Student: What are the two sequences?

Tutor: The target is a Rad60/SUMO-like domain-containing protein from Malvaceae, possibly just one domain of it: MTKIKGLSRVKEEDPIVVKVQGQTQANTLNYWMGRNTPLRFLMLDYCERTGAVFEYTRFHVDGLRISSTKTPHDLEMEDGDIIDANSNQSGG

The starting binder is a nanobody: QVQLQESGGGLVQAGGSLRLSCAASGSLSGFTFVGWYRQAPGKQREFVAISYKELTDYAGSVKGRFTISRDNAKNTVYLQMNSLEPEDTAVYYCNVSSPDSGYWGQGTQVTVSA

Student: Where do they meet?

Tutor: The target offers a strand from L29 to M33, a helix from R40 to R49, and loops around E13 and N36. The nanobody covers these with its three CDR loops and some framework. Numbering is sequential along each chain, not an antibody scheme. All structures and binding effects here are computed, not measured. Each mutant changes the binder and is compared with the baseline, the best design so far.

Student: What about D100->S with G102->E, in CDR3?

Tutor: D100 hydrogen-bonds to target N30, both backbone to backbone and through a side chain, while G102 grazes target W32. The mutant ranks far lower. It has no reliable pose, so its contacts can't be read, and either mutation could be responsible.

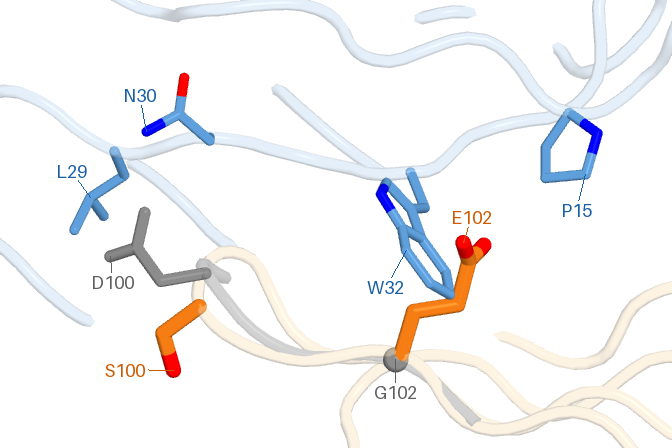
D100->S and G102->E overlaid on the baseline pose, with old side chains gray, new ones orange, and target P15, L29, N30 and W32 blue. The close-ups each come from a single predicted structure, whose polar contacts are dashed; the discussion ignores those that don't recur across predictions.

Student: And F33->E with S98->L?

Tutor: F33, in CDR1, rests against target Y31 and F41. S98, in CDR3, only brushes target N30 and R49. This pair is predicted to bind much worse, and its placement is uncertain. A charge between aromatic rings is a plausible cost, though L98 may contribute.

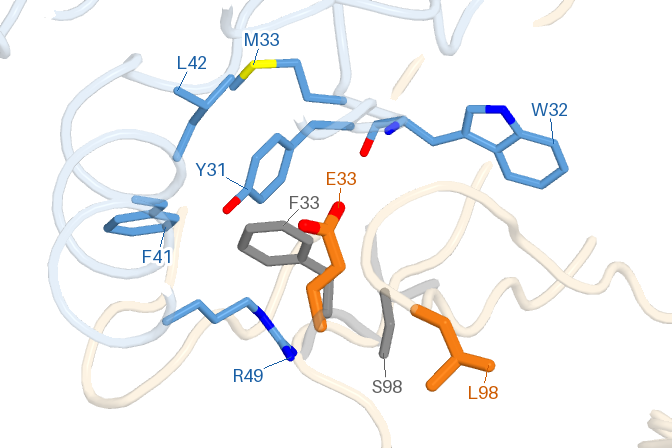
F33->E and S98->L overlaid on the baseline pose, near target Y31, F41 and R49.

Student: What does D100->Y do alone?

Tutor: It replaces the aspartate bonded to target N30, and is predicted to destabilize the complex greatly. No dependable pose emerges. Perhaps the loop cannot fit a bulky ring while lying along the target strand.

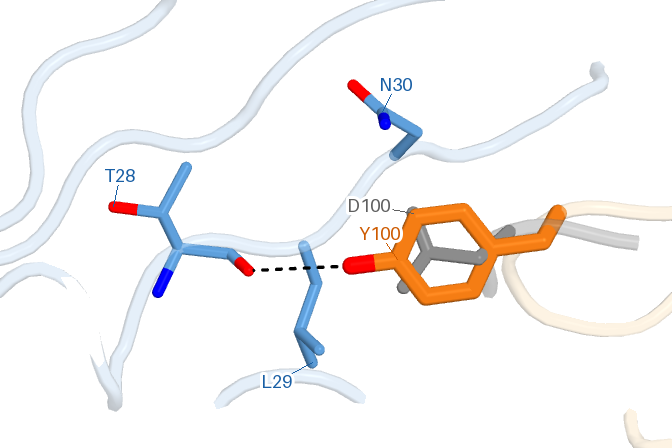
D100->Y beside target T28, L29 and N30.

Student: Suppose D100->Y comes with S98->Q?

Tutor: Both old residues reach target N30, and S98 also lightly touches target R49. The mutant comes out behind in the prediction, though less severely than D100->Y alone. Glutamine may soften the loss, but with the pose unresolved, no contact shows how.

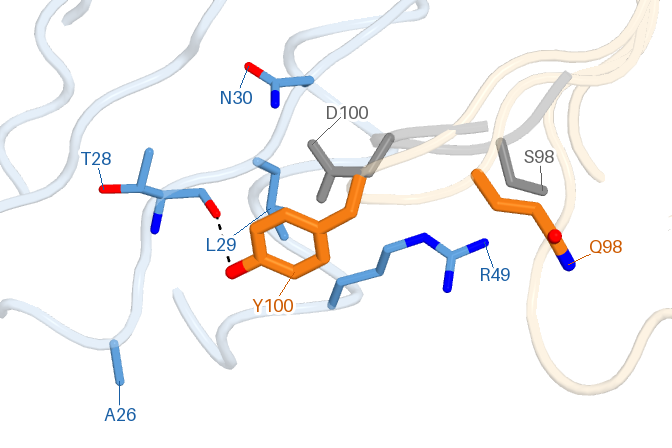
D100->Y and S98->Q near target L29, N30 and R49.

Student: And D100->Y with P99->D?

Tutor: P99 lies against target Y31 and R49, next to D100's bonds with target N30. The combination is expected to hurt badly, and the binder finds no settled position. Since D100->Y alone does likewise, this says little about position 99.

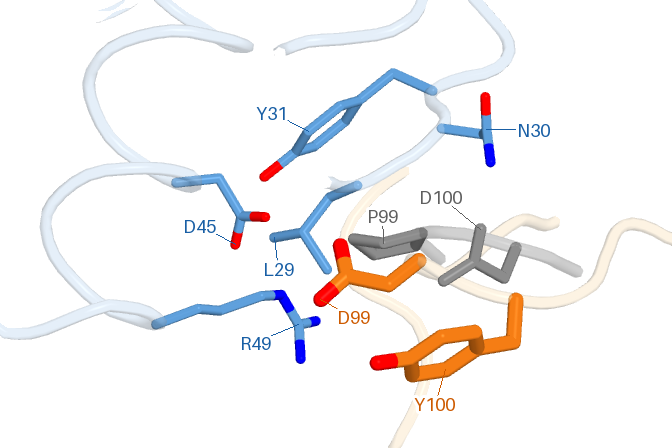
P99->D and D100->Y overlaid on the baseline pose, near target N30, Y31 and R49.

Student: How about N95->D with G102->S?

Tutor: Both CDR3 residues make only glancing contact with target W32. The mutant ranks much lower, without a trustworthy pose. Such faint contacts don't explain the loss, although a new charge beside the indole ring or a stiffer loop might.

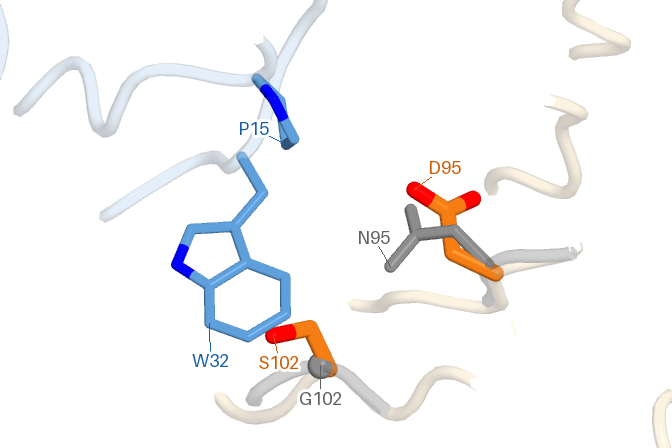
N95->D and G102->S overlaid on the baseline pose, near target P15 and W32.

Student: What happens with G102->W?

Tutor: The glycine has no side chain and scarcely reaches target W32. This mutant is predicted to bind better and becomes the baseline. W102 packs against target V17, N30 and W32, and binder N95 now presses on that tryptophan too. The large ring probably covers nonpolar surface that glycine leaves exposed, which serine or glutamate would do poorly.

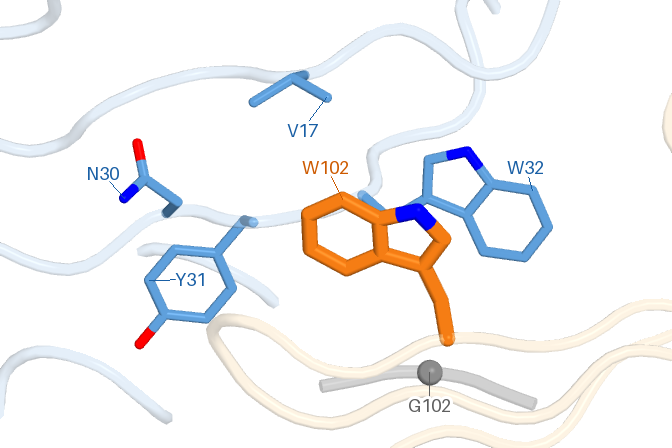
G102->W with target V17, N30, Y31 and W32.

Student: From there, what about I50->V with D100->G?

Tutor: I50, in CDR2, sits against target T37 and F41, and D100 still bonds to target N30. The pair comes out far ahead in the prediction, and both mutations are kept. The pose shifts. V50 retains target T37, and G100 keeps the backbone bond to target N30. Binder F33 gains target M33 and L42, and binder S97 bonds to the backbone of target W32. Meanwhile binder D57, N95 and P99 lose their packing on target F41, W32 and L29, respectively.

Smaller side chains may let the binder settle more snugly, though neither mutation can be credited alone. The aspartate side chain is evidently dispensable here, so tyrosine's trouble may be bulk rather than a lost bond.

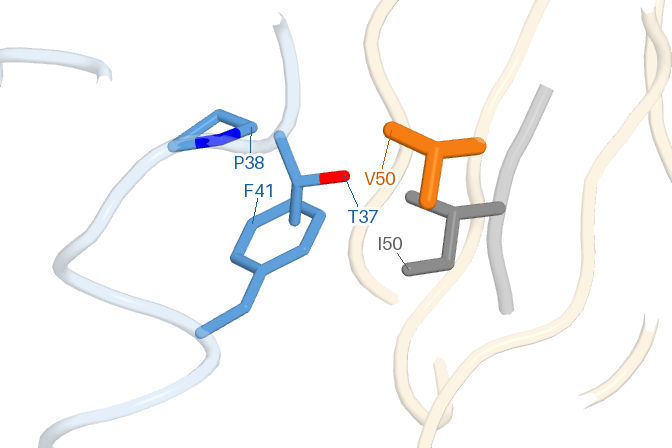
I50->V beside target T37, P38 and F41.

Student: What do D57->A and S101->G do?

Tutor: D57, in CDR2, leans on target P38, and S101, in CDR3, skims target W32. Together the mutations are expected to help, and this becomes the baseline. Both contacts persist, while binder Y52 loses a bond to the backbone of target D45 and binder G100 loses its bond to target N30. Alanine may suit the nonpolar proline better than a carboxylate does, or glycine may relax the loop. The contacts don't settle it.

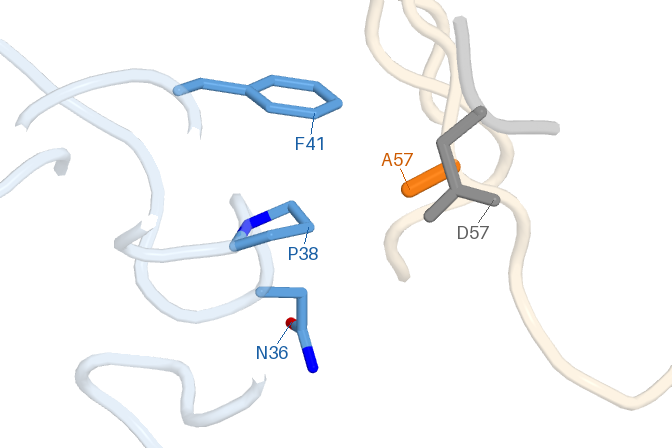
D57->A near target N36, P38 and F41.

Student: And A57->F with S98->R?

Tutor: A57 touches target P38, and S98 now just grazes target W32. The mutant is predicted to bind far worse. Yet F57 spreads over target N36, P38 and F41, and binder G30, T32 and G100 gain hydrogen bonds to target R49, D45 and N30, respectively. R98 hardly engages target N30 and W32. These contacts don't account for the drop. Crowding or a poorly placed charge is possible, and added contacts alone are no guarantee.

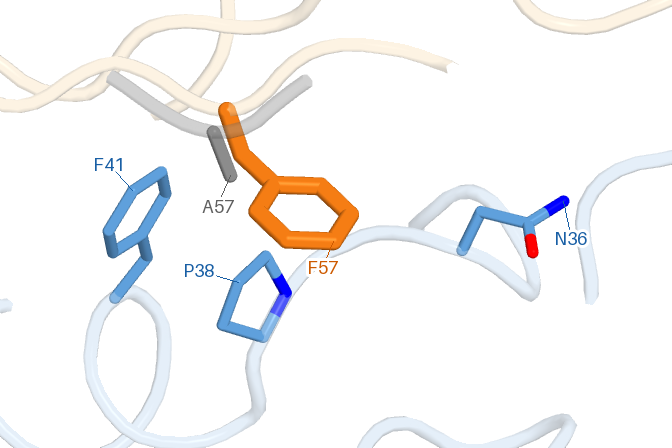
A57->F near target N36, P38 and F41.

Student: How does Y52->M fare?

Tutor: Y52, in CDR2, lies on target F41 and D45 and hydrogen-bonds to target D45 and E48. The mutation is predicted to destabilize the complex severely, and no convincing pose remains. Methionine is hydrophobic but has neither ring nor hydroxyl, and this part of the helix probably needs tyrosine's mix of packing and polar bonding.

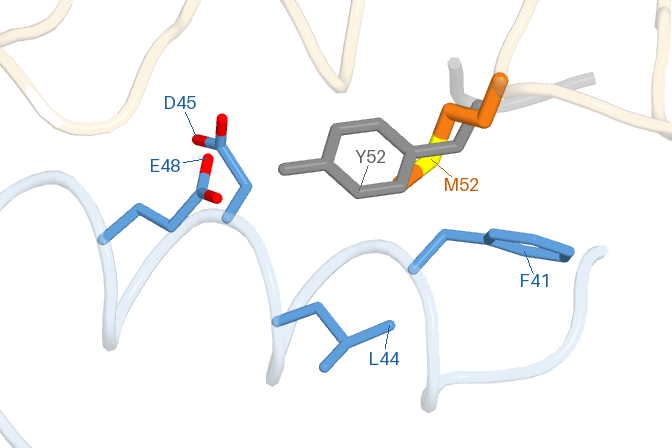
Y52->M beside target F41, L44, D45 and E48.

Student: What about Y52->L with W102->L?

Tutor: Y52 holds target F41, D45 and E48, while W102 now covers target P15, W32, M33 and G34. The mutant falls far behind in the prediction, with its docking uncertain. Leucine offers less surface than either ring and no side-chain hydrogen bond, but the two losses can't be separated.

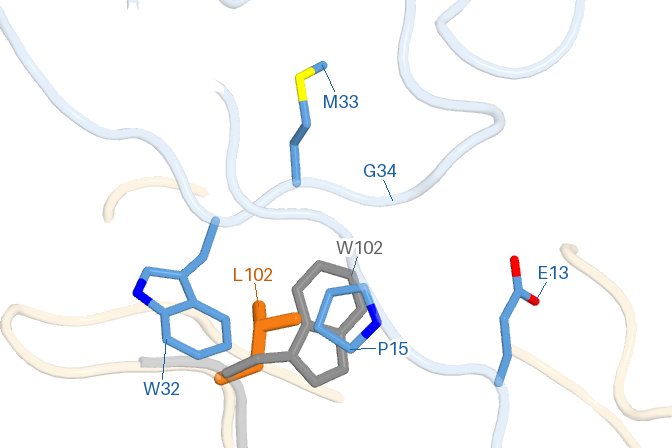
W102->L overlaid on the baseline pose, near target P15, W32, M33 and G34.

Student: And Y52->G with W102->Y?

Tutor: These alter the same contacts, with the target helix and with the patch around target W32. The mutant ranks far lower and has no clear pose. Removing the side chain at 52 could be enough, so whether tyrosine can serve at 102 stays open.

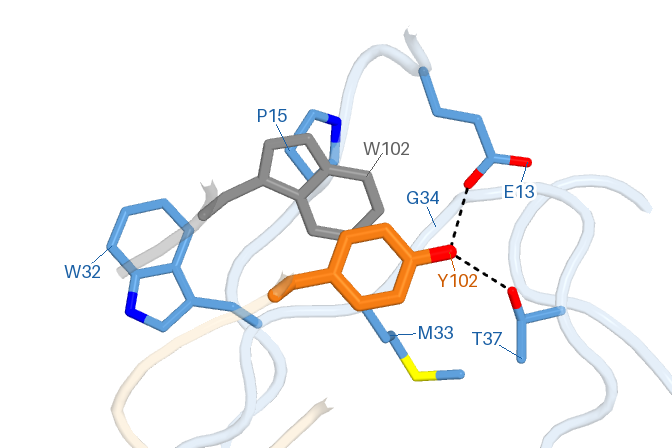
W102->Y near target P15, W32, M33 and G34.

Student: What happens with G30->R and Y52->K?

Tutor: Binder G30, in CDR1, has no consistent target contact, while Y52 packs on target F41 and bonds to target D45 and E48. The pair is predicted to bind worse. The binder moves, and neither new residue holds a lasting contact. Lysine might seem suited to those acids, but charge apparently doesn't replace the tyrosine, and R30's role is unclear.

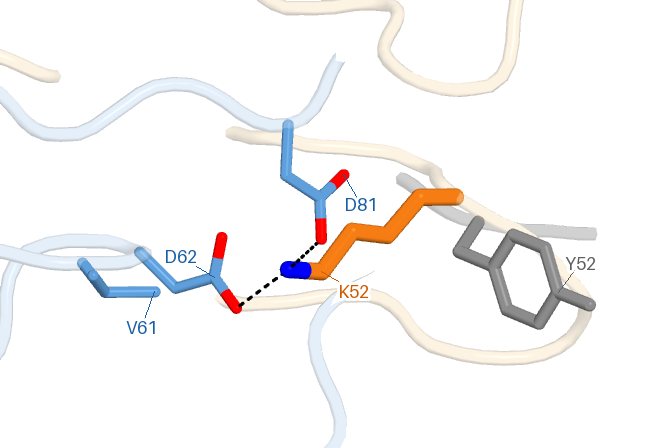
Y52->K with the old binder overlaid on the new pose, near target V61, D62 and D81.

Student: How about K53->S with L55->Y, in CDR2?

Tutor: K53 forms a salt bridge with target E48, and L55 nestles against target F41. Changing both is expected to hurt greatly, and the pose becomes unreliable. Serine can't make the salt bridge and tyrosine may crowd the helix, so either could matter.

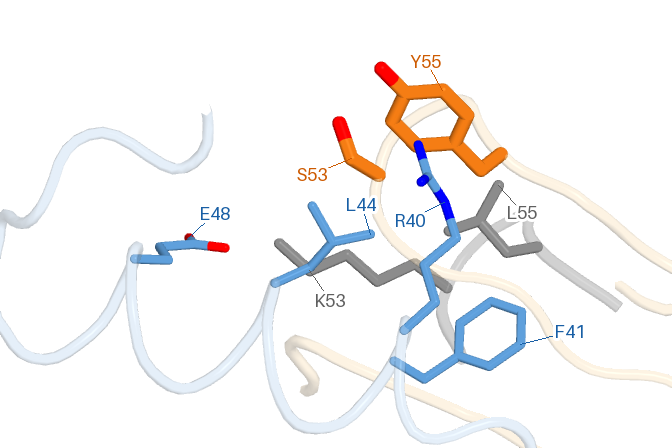
L55->Y and K53->S near target R40, F41, L44 and E48.

Student: And T32->G with P99->L?

Tutor: In this baseline, T32 of CDR1 packs against target Y31, and P99 has only a faint contact with target W32. The mutations are predicted to stabilize the complex, and both carry forward. G32 makes no regular contact, but L99 reaches target L29, Y31 and R49. Binder S98 now packs on target Y31 and pairs its backbone with target W32, and framework Q44 meets target K11. Leucine may fill room the threonine vacates, and losing proline may free the loop to follow the strand. Neither mutation is seen alone.

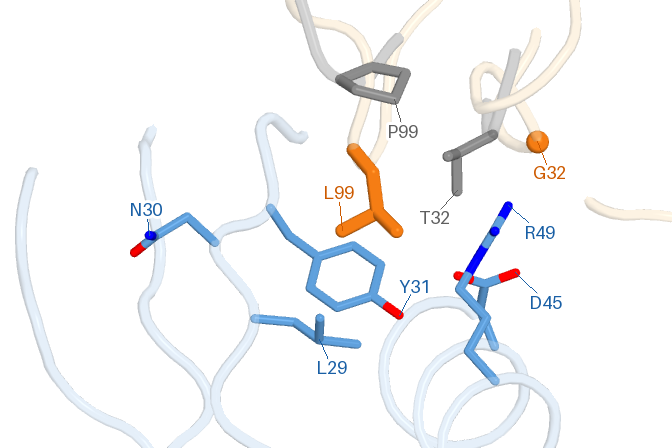
P99->L and T32->G near target L29, Y31 and R49.

Student: What do F33->N and L55->I do?

Tutor: F33 sits among target Y31, M33, F41 and L42, and L55 touches target F41. The mutant ranks much lower, with no credible pose. A small polar amide in that hydrophobic cluster is the likelier cause, although isoleucine's different branching could also count.

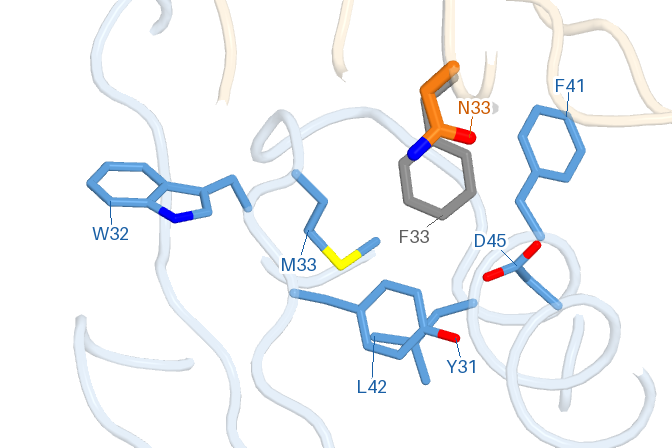
F33->N overlaid on the baseline pose, among target Y31, M33, F41 and L42.

Student: What about S97->D with G101->I, in CDR3?

Tutor: S97 lies against target W32 and hydrogen-bonds to its backbone, while G101 only brushes it. This pair is predicted to bind much worse, and its position is left in doubt. Aspartate cannot donate a hydrogen bond as serine's hydroxyl can, and isoleucine may strain a glycine-rich turn.

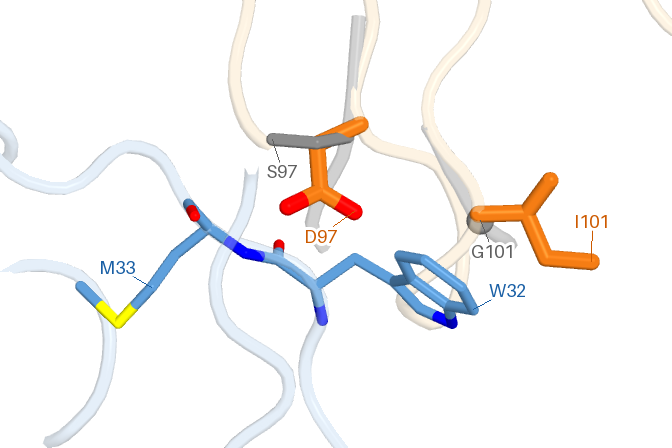
S97->D and G101->I overlaid on the baseline pose, near target W32 and M33.

Student: And F33->T with Y52->H?

Tutor: F33 fills the cluster of target Y31, M33, F41 and L42, and Y52 spans target F41, D45 and E48. The mutant comes out far behind in the prediction and yields no firm pose. Threonine probably underfills the cluster, and histidine may lack tyrosine's reach, though their shares are unknown.

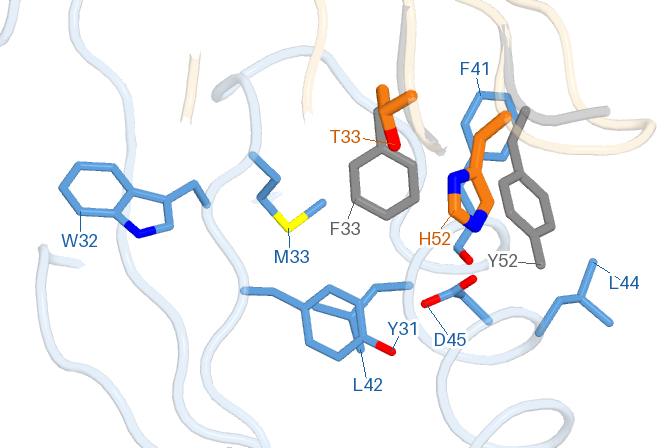
F33->T and Y52->H overlaid on the baseline pose, near target Y31, M33, F41 and D45.

Student: Which design is best overall?

Tutor: The one carrying T32->G, I50->V, D57->A, P99->L, D100->G, S101->G and G102->W. It ranks far higher than the start, and its interface is predicted with confidence.

Its sequence is: QVQLQESGGGLVQAGGSLRLSCAASGSLSGFGFVGWYRQAPGKQREFVAVSYKELTAYAGSVKGRFTISRDNAKNTVYLQMNSLEPEDTAVYYCNVSSLGGWYWGQGTQVTVSA

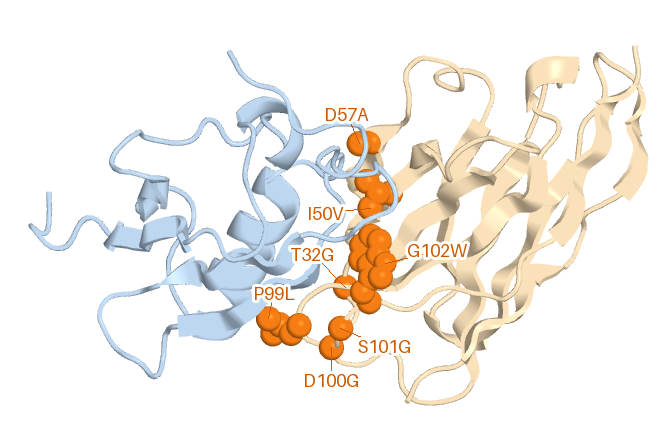
The final complex, with the target pale blue, the binder pale orange, and side chains that differ from the start as orange spheres.

Student: So what does this target want from a binder?

Tutor: The predictions favor aromatic anchors. Binder F33 fills the hydrophobic cluster between strand and helix, Y52 combines packing on target F41 with bonds to target D45 and E48, and W102 covers target P15 and W32 through G34. Single mutations support Y52 and W102, whereas the evidence for F33 comes from pairs.

Around them, the favored design has nonpolar V50 and L55 on target F41, L99 on target L29 and Y31, and a positive K53 facing target E48. Small serines at 97 and 98 bond to the backbone of target W32, and framework R45 forms a salt bridge with target E13. Alanine at 57 and glycines at 32, 100 and 101 may make room for a close fit, though each arrives with another mutation.

The predictions argue against replacing Y52 or putting tyrosine at 100. More tentatively, they disfavor polar residues at 33, acids at 95 and 97, and bulk at 57, 98 or 101. Whether any of these designs really binds remains unknown.